The target is a glutaredoxin family protein from Burkholderiaceae.

Target sequence: MKRASGAPFVLYGRAWCHLCEDMRAELEPIAARHGLGVEWIDIDEDPLLEARYNERVPVLMLDGVELCQYRLDVRAVNAALDAREPRGR

Starting binder, a nanobody, numbered straight along its chain: QVQLQESGGGLVQAGGSLRLSCTTSGLTSRIIALSWFRQAPGEEREFVGAIITLTGSTDYADSVKGRFTISRDNAKNTFYLQMNSLKTEDTAVYYCAALVRFSGGNSYSEMYWGQGTQVTVSS

In silico complex, binder last:
Amino acid sequence: MKRASGAPFVLYGRAWCHLCEDMRAELEPIAARHGLGVEWIDIDEDPLLEARYNERVPVLMLDGVELCQYRLDVRAVNAALDAREPRGR
Amino acid sequence: QVQLQESGGGLVQAGGSLRLSCTTSGLTSRIIALSWFRQAPGEEREFVGAIITLTGSTDYADSVKGRFTISRDNAKNTFYLQMNSLKTEDTAVYYCAALVRFSGGNSYSEMYWGQGTQVTVSS
């Protein structure tokens, strides 16, 4: 299955994580509204990610920039999305 | 793969109504959101509205709220955009889109797009 370009949201989480599933569920409608994809990464599948993010999940990134952790910060997400829009044409 | 096909576009007078359809096929059980976007000549593609498949919750752009309604017929794998009180500013190519979730160790959601259908609103 080919991945479409424009999947700039990355959500770091782990299995059996209620906050992670809550953030994902809140994020996906916003991603759909902006026509953007979301990658979910299970940090327990990679020892380096587990060491980096361990107790901090869920963590949401947009274009490699951390926007929020634990709970979705809709204001931070919307501000970051507004900054992605080009000035003028 | 998820495939989307729009239909129902055409020419309509301002103040009139038009109903667009989007038929989905493929991995339809993995679709988490169905949405409409539009693009006028020389403009960027803009969000029109969406429905979340799990909850049935809808959301609309401010410019169309109260005039456009999204609905679904799950038996036909089809969702609709009912457009009422059309304005010349609504003239655009309308695209349906699906946000599709893929599972595995790491998973992802991706947007899949239809080909577009032209809507022209004349004064």

Nothing here was measured in a lab: the structures were computed, and each effect was called from a structure prediction model's own score for the interface.

## Mutant 1: positions 32, 35 and 110

The first parent was the starting nanobody, and the mutant combined I32→G/S35→W/E110→Y. In CDR1, I32 packed against the target's E28, while S35 made only slight contact with A32. In CDR3, E110 formed a salt bridge with the target's R3 and packed on A4.

Bottom line on I32→G/S35→W/E110→Y: much poorer predicted binding. The parent stayed as it was. The model gave no reliable placement for the mutant, so its new contacts cannot be read. One plausible factor is that tyrosine lacks the negative charge that E110 offered to R3, but the three mutations were not separated.

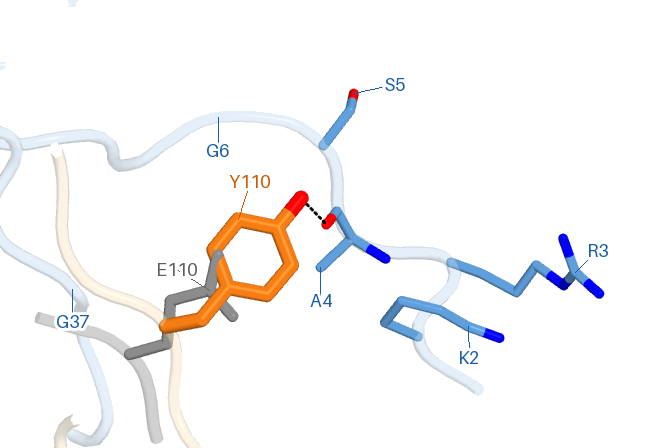
Close-up of E110→Y, with the old side chain in gray, the new one in orange and target residues, including R3 and A4, in blue. Dashes in these pictures mark polar contacts in a single prediction; the discussion ignores those that don't recur across predictions.

## Mutant 2: positions 52, 105 and 110

From the same parent came I52→D/G105→T/E110→Y. I52, in CDR2, packed on the target's P29. G105, in CDR3, had no lasting contact with the target, and E110 again held R3 and A4.

Predicted binding to the target after I52→D/G105→T/E110→Y was reduced, and the parent was kept. Once more the modelled pose was too uncertain to interpret. Aspartate probably suited position 52 badly, since it put a charge where a greasy side chain had met proline, though E110→Y may have contributed as well.

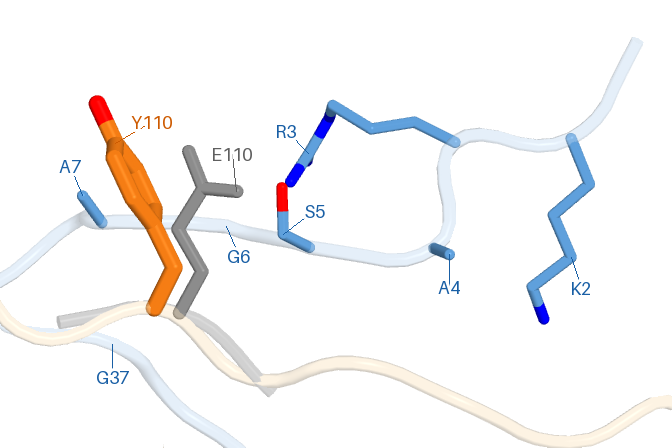
Close-up of E110→Y in the second mutant, with R3, A4 and neighboring target residues.

## Mutant 3: positions 101 and 109

The next mutant was R101→E/S109→W, both in CDR3. R101 formed a salt bridge with the target's E28 but also lay against R24, a residue of like charge. S109 hydrogen-bonded to E28 and paired backbone to backbone with V38.

With R101→E/S109→W, the binder was expected to bind more tightly, and this mutant became the parent. In the model, E101 made a salt bridge with R24. W109 kept the backbone pairing with V38 and packed across R24, L27, E28, A31 and V38. Nearby, I52 gained contact with E28, L99 moved from E28 to A31, and S107 lost its hydrogen bond to R24. The likely gain was opposite charges in place of like ones, plus a broad aromatic surface; the two shares cannot be divided.

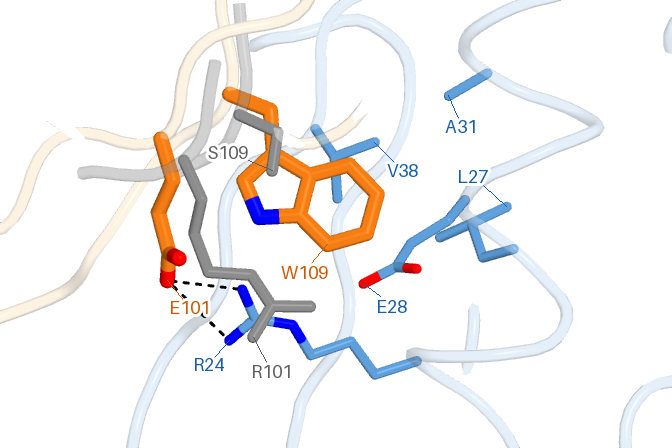
Close-up of S109→W/R101→E, with target residues R24, L27, E28, A31 and V38.

## Mutant 4: positions 32 and 108

On the new parent, the mutations were I32→M/Y108→G. I32 still packed on the target's E28, and Y108, in CDR3, packed on R3 and E39.

I32→M/Y108→G was predicted to improve binding, and it was carried forward. M32 kept the contact with E28, while G108 only grazed V38 and W40. Elsewhere, the S35 side chain now hydrogen-bonded to the backbone of A32, and F37, a framework residue, reached H34 and G35. In exchange, L99 lost A32, and N106 lost I41 and D42. Removing the bulky tyrosine may have let the binder settle closer, but that is only an inference.

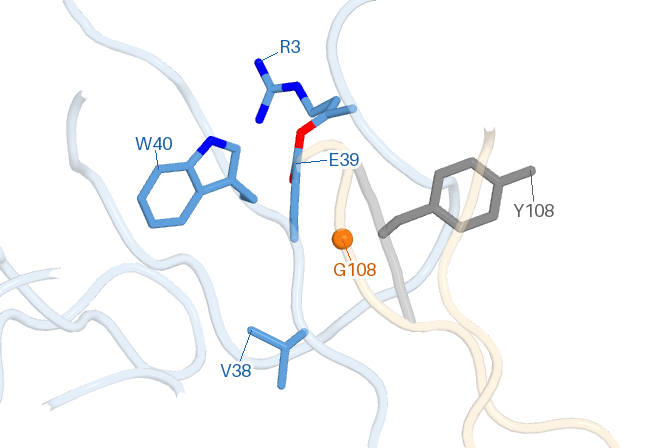
Close-up of Y108→G, with target residues R3, V38, E39 and W40.

## Mutant 5: positions 52 and 107

Here the mutations were I52→V/S107→T. In this parent, I52 packed on both E28 and P29 of the target, and S107, in CDR3, lightly touched W40.

If I52→V/S107→T were made, binding of this binder to the target would probably be compromised, so the parent was retained. V52 still packed on P29 but no longer on E28. T107 gained a hydrogen bond from its backbone to R24, which evidently did not make up the difference. Valine is smaller than isoleucine, and the lost contact fits that.

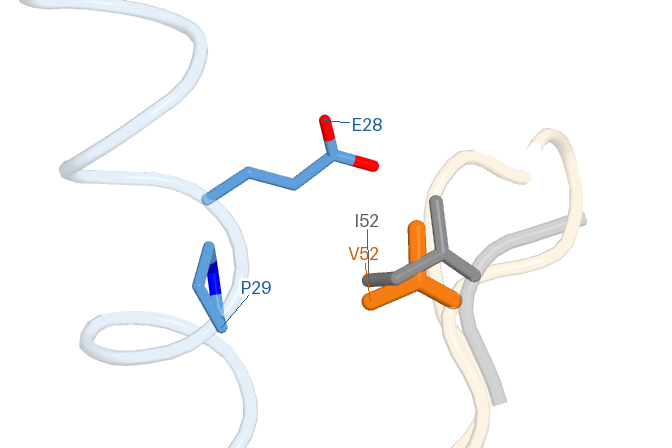
Close-up of I52→V, with target residues E28 and P29.

## Mutant 6: positions 106 and 109

Two lysines were tried in CDR3: N106→K/W109→K. N106 had slight contact with the target's W40. W109 packed on R24, E28 and V38 and paired with V38 through its backbone.

Bottom line on N106→K/W109→K: far poorer binding, by prediction. The parent did not change. The model could not place this mutant dependably. Lysine at 109 would swap a large aromatic for a positive charge near R24, which is a reasonable suspect, though N106→K was present too.

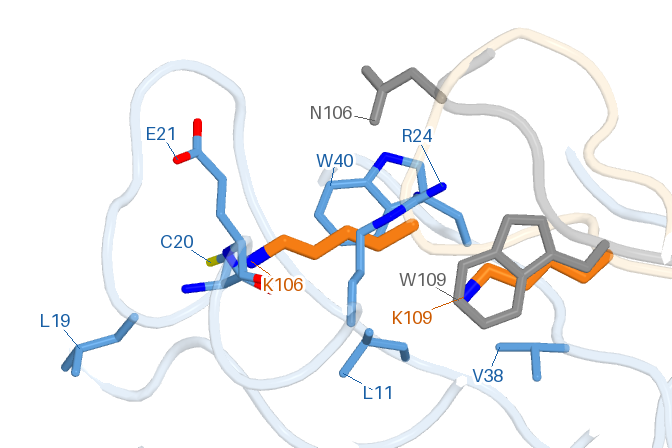
Close-up of W109→K/N106→K, laid onto the parent's pose, with target residues including R24, V38 and W40.

## Mutant 7: positions 52, 105 and 108

The mutations were I52→L/G105→Q/G108→N. I52 packed on the target's E28 and P29, G105 had no steady partner, and G108 made only light contact with V38 and W40.

Predicted binding to the target after I52→L/G105→Q/G108→N was improved, and this mutant became the parent. L52 kept both of the contacts made by I52, and Q105 still found no steady one. N108 packed on E39, and its side chain hydrogen-bonded to the backbone of W40; N106 also gained a hydrogen bond from its own backbone to W40. The polar side chain at 108 is the clearest visible change, but the mutations were not tested apart.

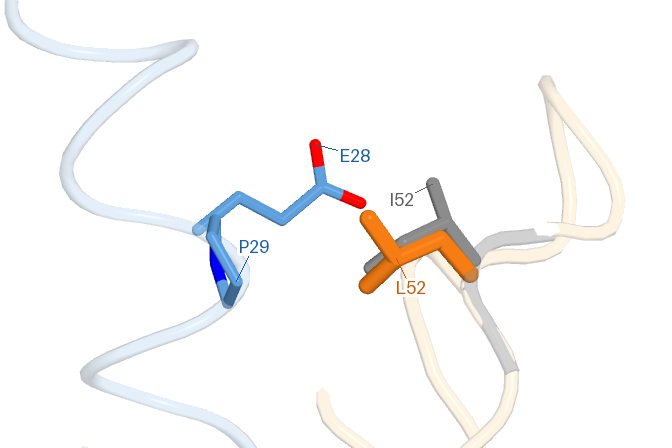
Close-up of I52→L, with target residues E28 and P29.

## Mutant 8: positions 32 and 59

Next came M32→F/D59→N. M32 packed on the target's E28, and D59, in CDR2, formed a salt bridge with R33.

With M32→F/D59→N, the binder was expected to bind far less tightly, and the parent stood. No trustworthy pose emerged. Asparagine is close to aspartate in size but carries no charge, so it could not keep the salt bridge with R33. That probably hurt, although the phenylalanine may have played a part.

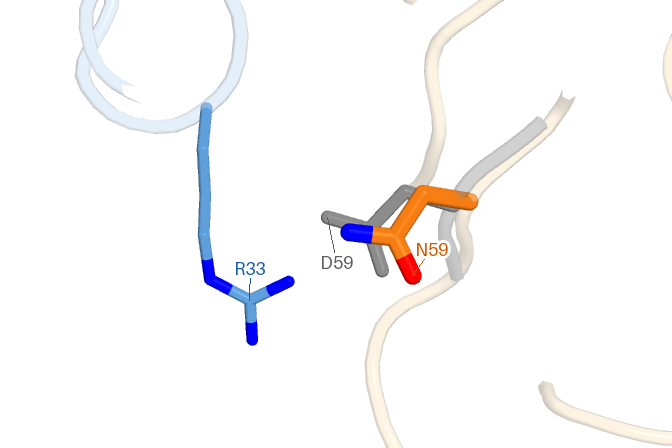
Close-up of D59→N, laid onto the parent's pose, with target residue R33.

## Mutant 9: positions 35 and 108

This mutant carried S35→N/N108→D. The S35 side chain hydrogen-bonded to the backbone of the target's A32. N108 packed on E39 and hydrogen-bonded to the backbone of W40.

S35→N/N108→D was predicted to weaken binding severely, and it was not carried forward. The modelled placement was again unreliable. Aspartate would bring a negative charge close to E39, which is also negative, and repulsion there is one possible cause.

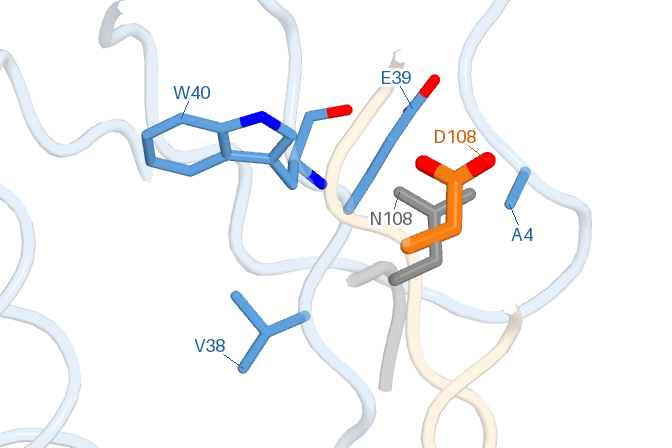
Close-up of N108→D, laid onto the parent's pose, with target residues A4, V38, E39 and W40.

## Mutant 10: positions 35 and 106

The mutations were S35→Y/N106→S. S35 held the backbone of the target's A32, while N106 packed on W40 and hydrogen-bonded to it through its backbone.

If S35→Y/N106→S were made, binding of this binder to the target would probably be badly compromised. The parent was unchanged, and the mutant's contacts could not be modelled with confidence. Tyrosine is much larger than serine and may not have fitted at position 35; the smaller side chain at 106 may also have mattered.

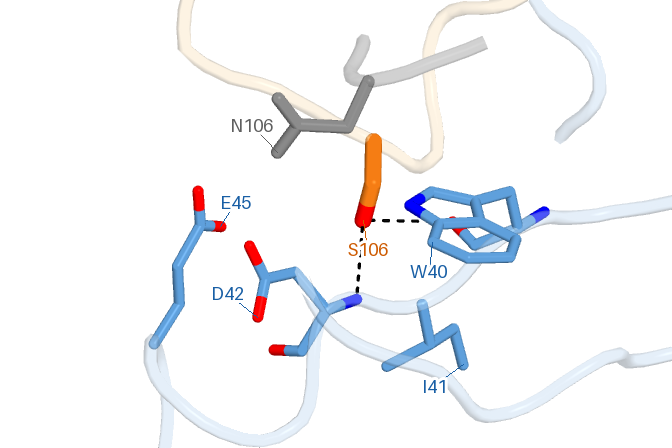
Close-up of N106→S, with target residues W40, I41, D42 and E45.

## Mutant 11: positions 32, 108 and 109

Three mutations were combined: M32→A/N108→Y/W109→S. M32 packed on the target's E28, N108 engaged E39 and W40, and W109 covered R24, E28 and V38.

Bottom line on M32→A/N108→Y/W109→S: poorer predicted binding, and the parent was kept. The pose shifted. A32 still met E28, and Y108 packed on E39 without the hydrogen bond to W40. S109 kept its pairing with V38, added a side-chain hydrogen bond to V38's backbone, and packed on W40. The binder's R30 gained a salt bridge with E28, L99 reached A32 and E101 reached W40, but S35 lost A32, and F37 lost H34 and G35. Losing the large aromatic at 109 is a likely contributor.

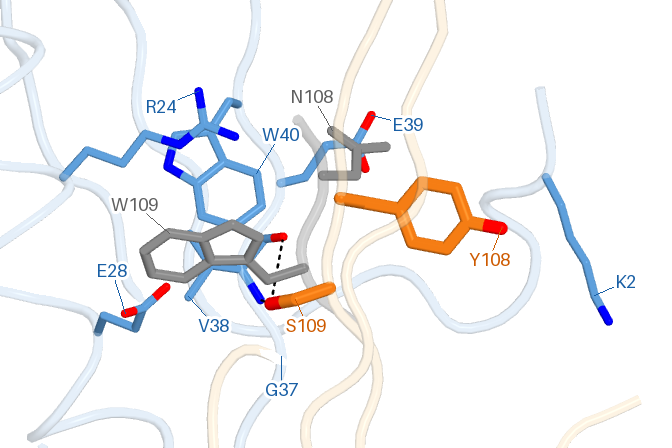
Close-up of W109→S/N108→Y, with target residues including R24, E28, V38, E39 and W40.

## Mutant 12: positions 52 and 99

The mutations were L52→Y/L99→I. L52 packed on the target's E28 and P29. L99, in CDR3, lightly brushed several residues, among them A31 and A32.

Predicted binding to the target after L52→Y/L99→I was greatly reduced, and the parent remained. Yet Y52 kept E28 and P29 and added A32, I99 packed on A31 and A32, and F47 gained A32. The visible loss was N106's contact with W40, both hydrogen bond and packing. These contacts do not fully explain so large a drop.

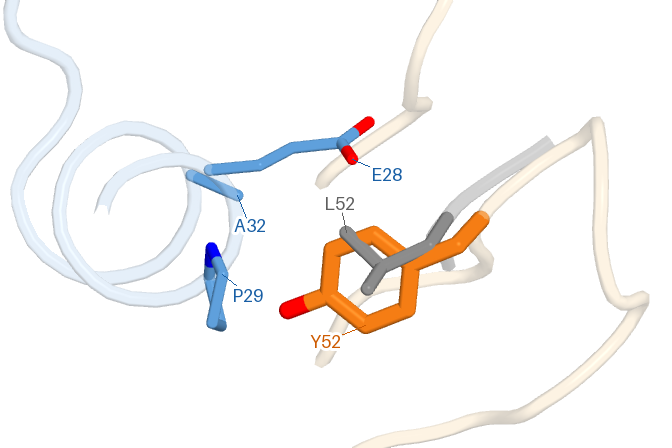
Close-up of L52→Y, with target residues E28, P29 and A32.

## Mutant 13: positions 52 and 59

This mutant carried L52→I/D59→H, both in CDR2. L52 packed on the target's E28 and P29, and D59 held R33 by a salt bridge.

With L52→I/D59→H, the binder was expected to bind much less tightly, so the parent was kept. The model put the binder elsewhere on the target, with I52 against A79 and A80 and H59 against L62 and V65. Isoleucine had served at 52 in earlier parents, so the lost negative charge at 59 is the likelier cause.

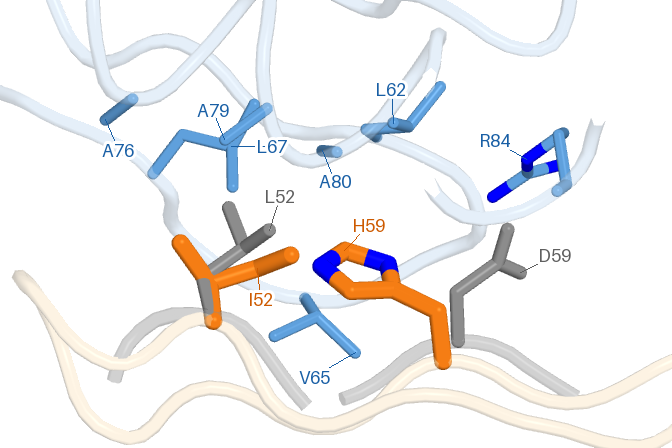
Close-up of L52→I/D59→H, with the old binder laid onto the new pose and target residues including L62, V65, A79 and A80.

## Mutant 14: positions 52 and 108

The mutations were L52→F/N108→A. L52 packed on the target's E28 and P29; N108 packed on E39 and hydrogen-bonded to W40's backbone.

L52→F/N108→A was predicted to weaken binding, and the parent did not change. F52 kept its partners and added A32, but A108 had only faint contact with V38, E39 and W40. S107 exchanged its backbone hydrogen bond to R24 for backbone pairing with W40, and N106 lost W40. Alanine's side chain cannot hydrogen-bond, which may account for part of the loss.

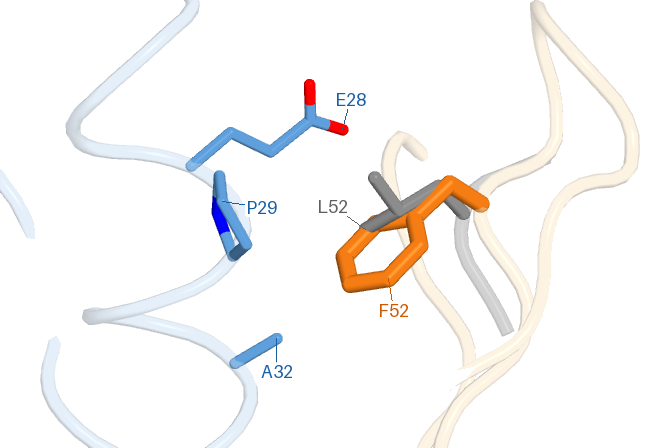
Close-up of L52→F, with target residues E28, P29 and A32.

## Mutant 15: positions 35 and 52

Here S35→N was joined with L52→E. S35 hydrogen-bonded to the backbone of the target's A32, and L52 packed on E28 and P29.

If S35→N/L52→E were made, binding of this binder to the target would probably be severely compromised. The parent stayed, and the mutant had no dependable pose. Glutamate at 52 would set a negative charge beside E28, a likely source of repulsion, though S35→N cannot be cleared.

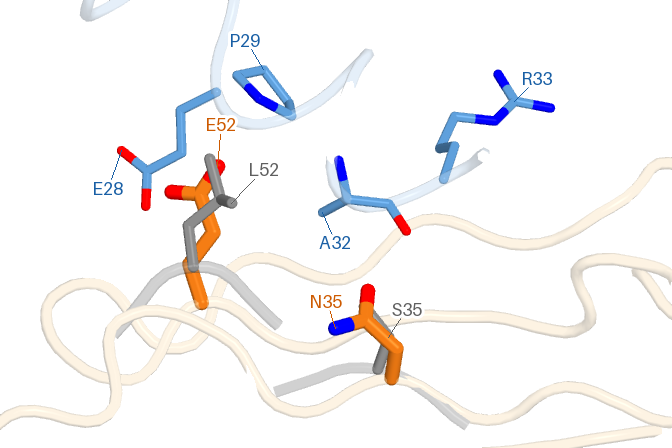
Close-up of L52→E/S35→N, with target residues E28, P29, A32 and R33.

## Mutant 16: positions 101 and 107

The mutations were E101→D/S107→K. E101 formed a salt bridge with the target's R24, and S107 hydrogen-bonded to R24 through its backbone.

Bottom line on E101→D/S107→K: poorer binding, as predicted by the model, and the parent was retained. D101 barely met R24. K107 kept the backbone hydrogen bond and packed on W40, but N106 lost its own contacts with W40. Aspartate has the same charge as glutamate on a shorter side chain, which probably cost the salt bridge.

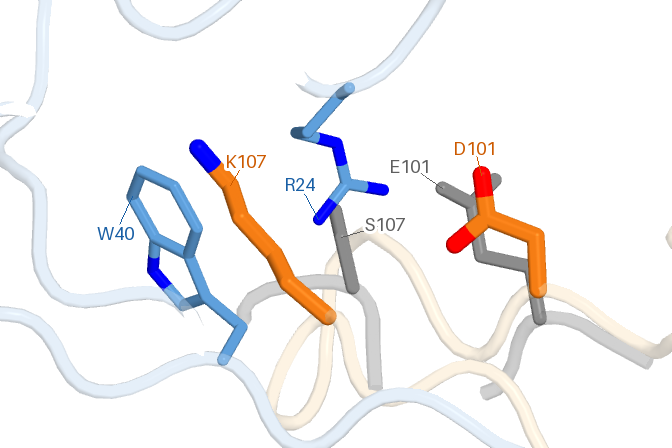
Close-up of S107→K/E101→D, with target residues R24 and W40.

## The best design

The best design was mutant 7, which differs from the start by I32→M, I52→L, R101→E, G105→Q, Y108→N and S109→W. Its predicted binding was far better than the starting nanobody's, and its modelled interface was confident.

Final sequence: QVQLQESGGGLVQAGGSLRLSCTTSGLTSRIMALSWFRQAPGEEREFVGAILTLTGSTDYADSVKGRFTISRDNAKNTFYLQMNSLKTEDTAVYYCAALVEFSGQNSNWEMYWGQGTQVTVSS

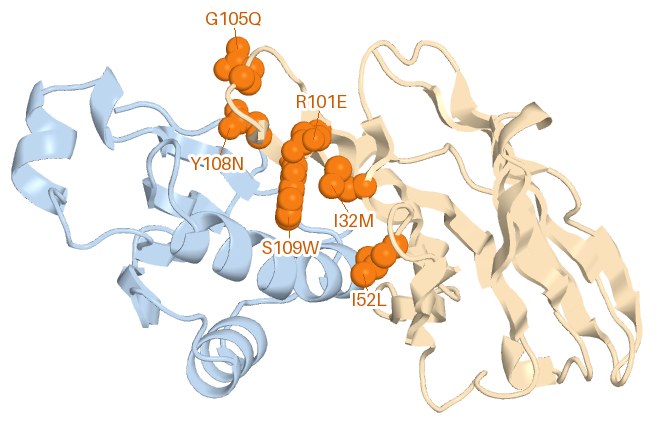
The whole final complex, target in pale blue and binder in pale orange, with the side chains that differ from the start as orange spheres.

## What this target wants from a binder

The predictions favor a binder that matches the charges on the target's surface. At position 59, they favor aspartate facing R33: both mutants that replaced it did far worse, though each carried a second mutation. At 101, glutamate suits R24, and the shorter aspartate lost the contact.

Around E28 and P29, they favor a greasy side chain of middling size at 52. Leucine sits in the best design and isoleucine served earlier parents; mutants with valine, phenylalanine or tyrosine did worse, as did those with acidic residues, always in company. Methionine at 32 also packs on E28. At 109, tryptophan is preferred for its broad packing, while lysine and serine appeared only in poorer mutants.

Along V38, E39 and W40, asparagine at 108 offers packing and a hydrogen bond; aspartate, alanine and tyrosine in its place accompanied losses. Asparagine at 106 is also worth keeping. Position 35 seems to want its small serine, since every mutant with a larger residue there fared much worse.

Some positions remain open. E110→Y appeared in two poorer mutants, but E110 is not among the best design's listed contacts. Position 105 touches nothing steadily, and the framework contacts of F37, E44, F47 and W113 were never tested. Above all, the predictions advise against acidic residues beside E28 or E39, positive charge beside R24, and bulk at position 35.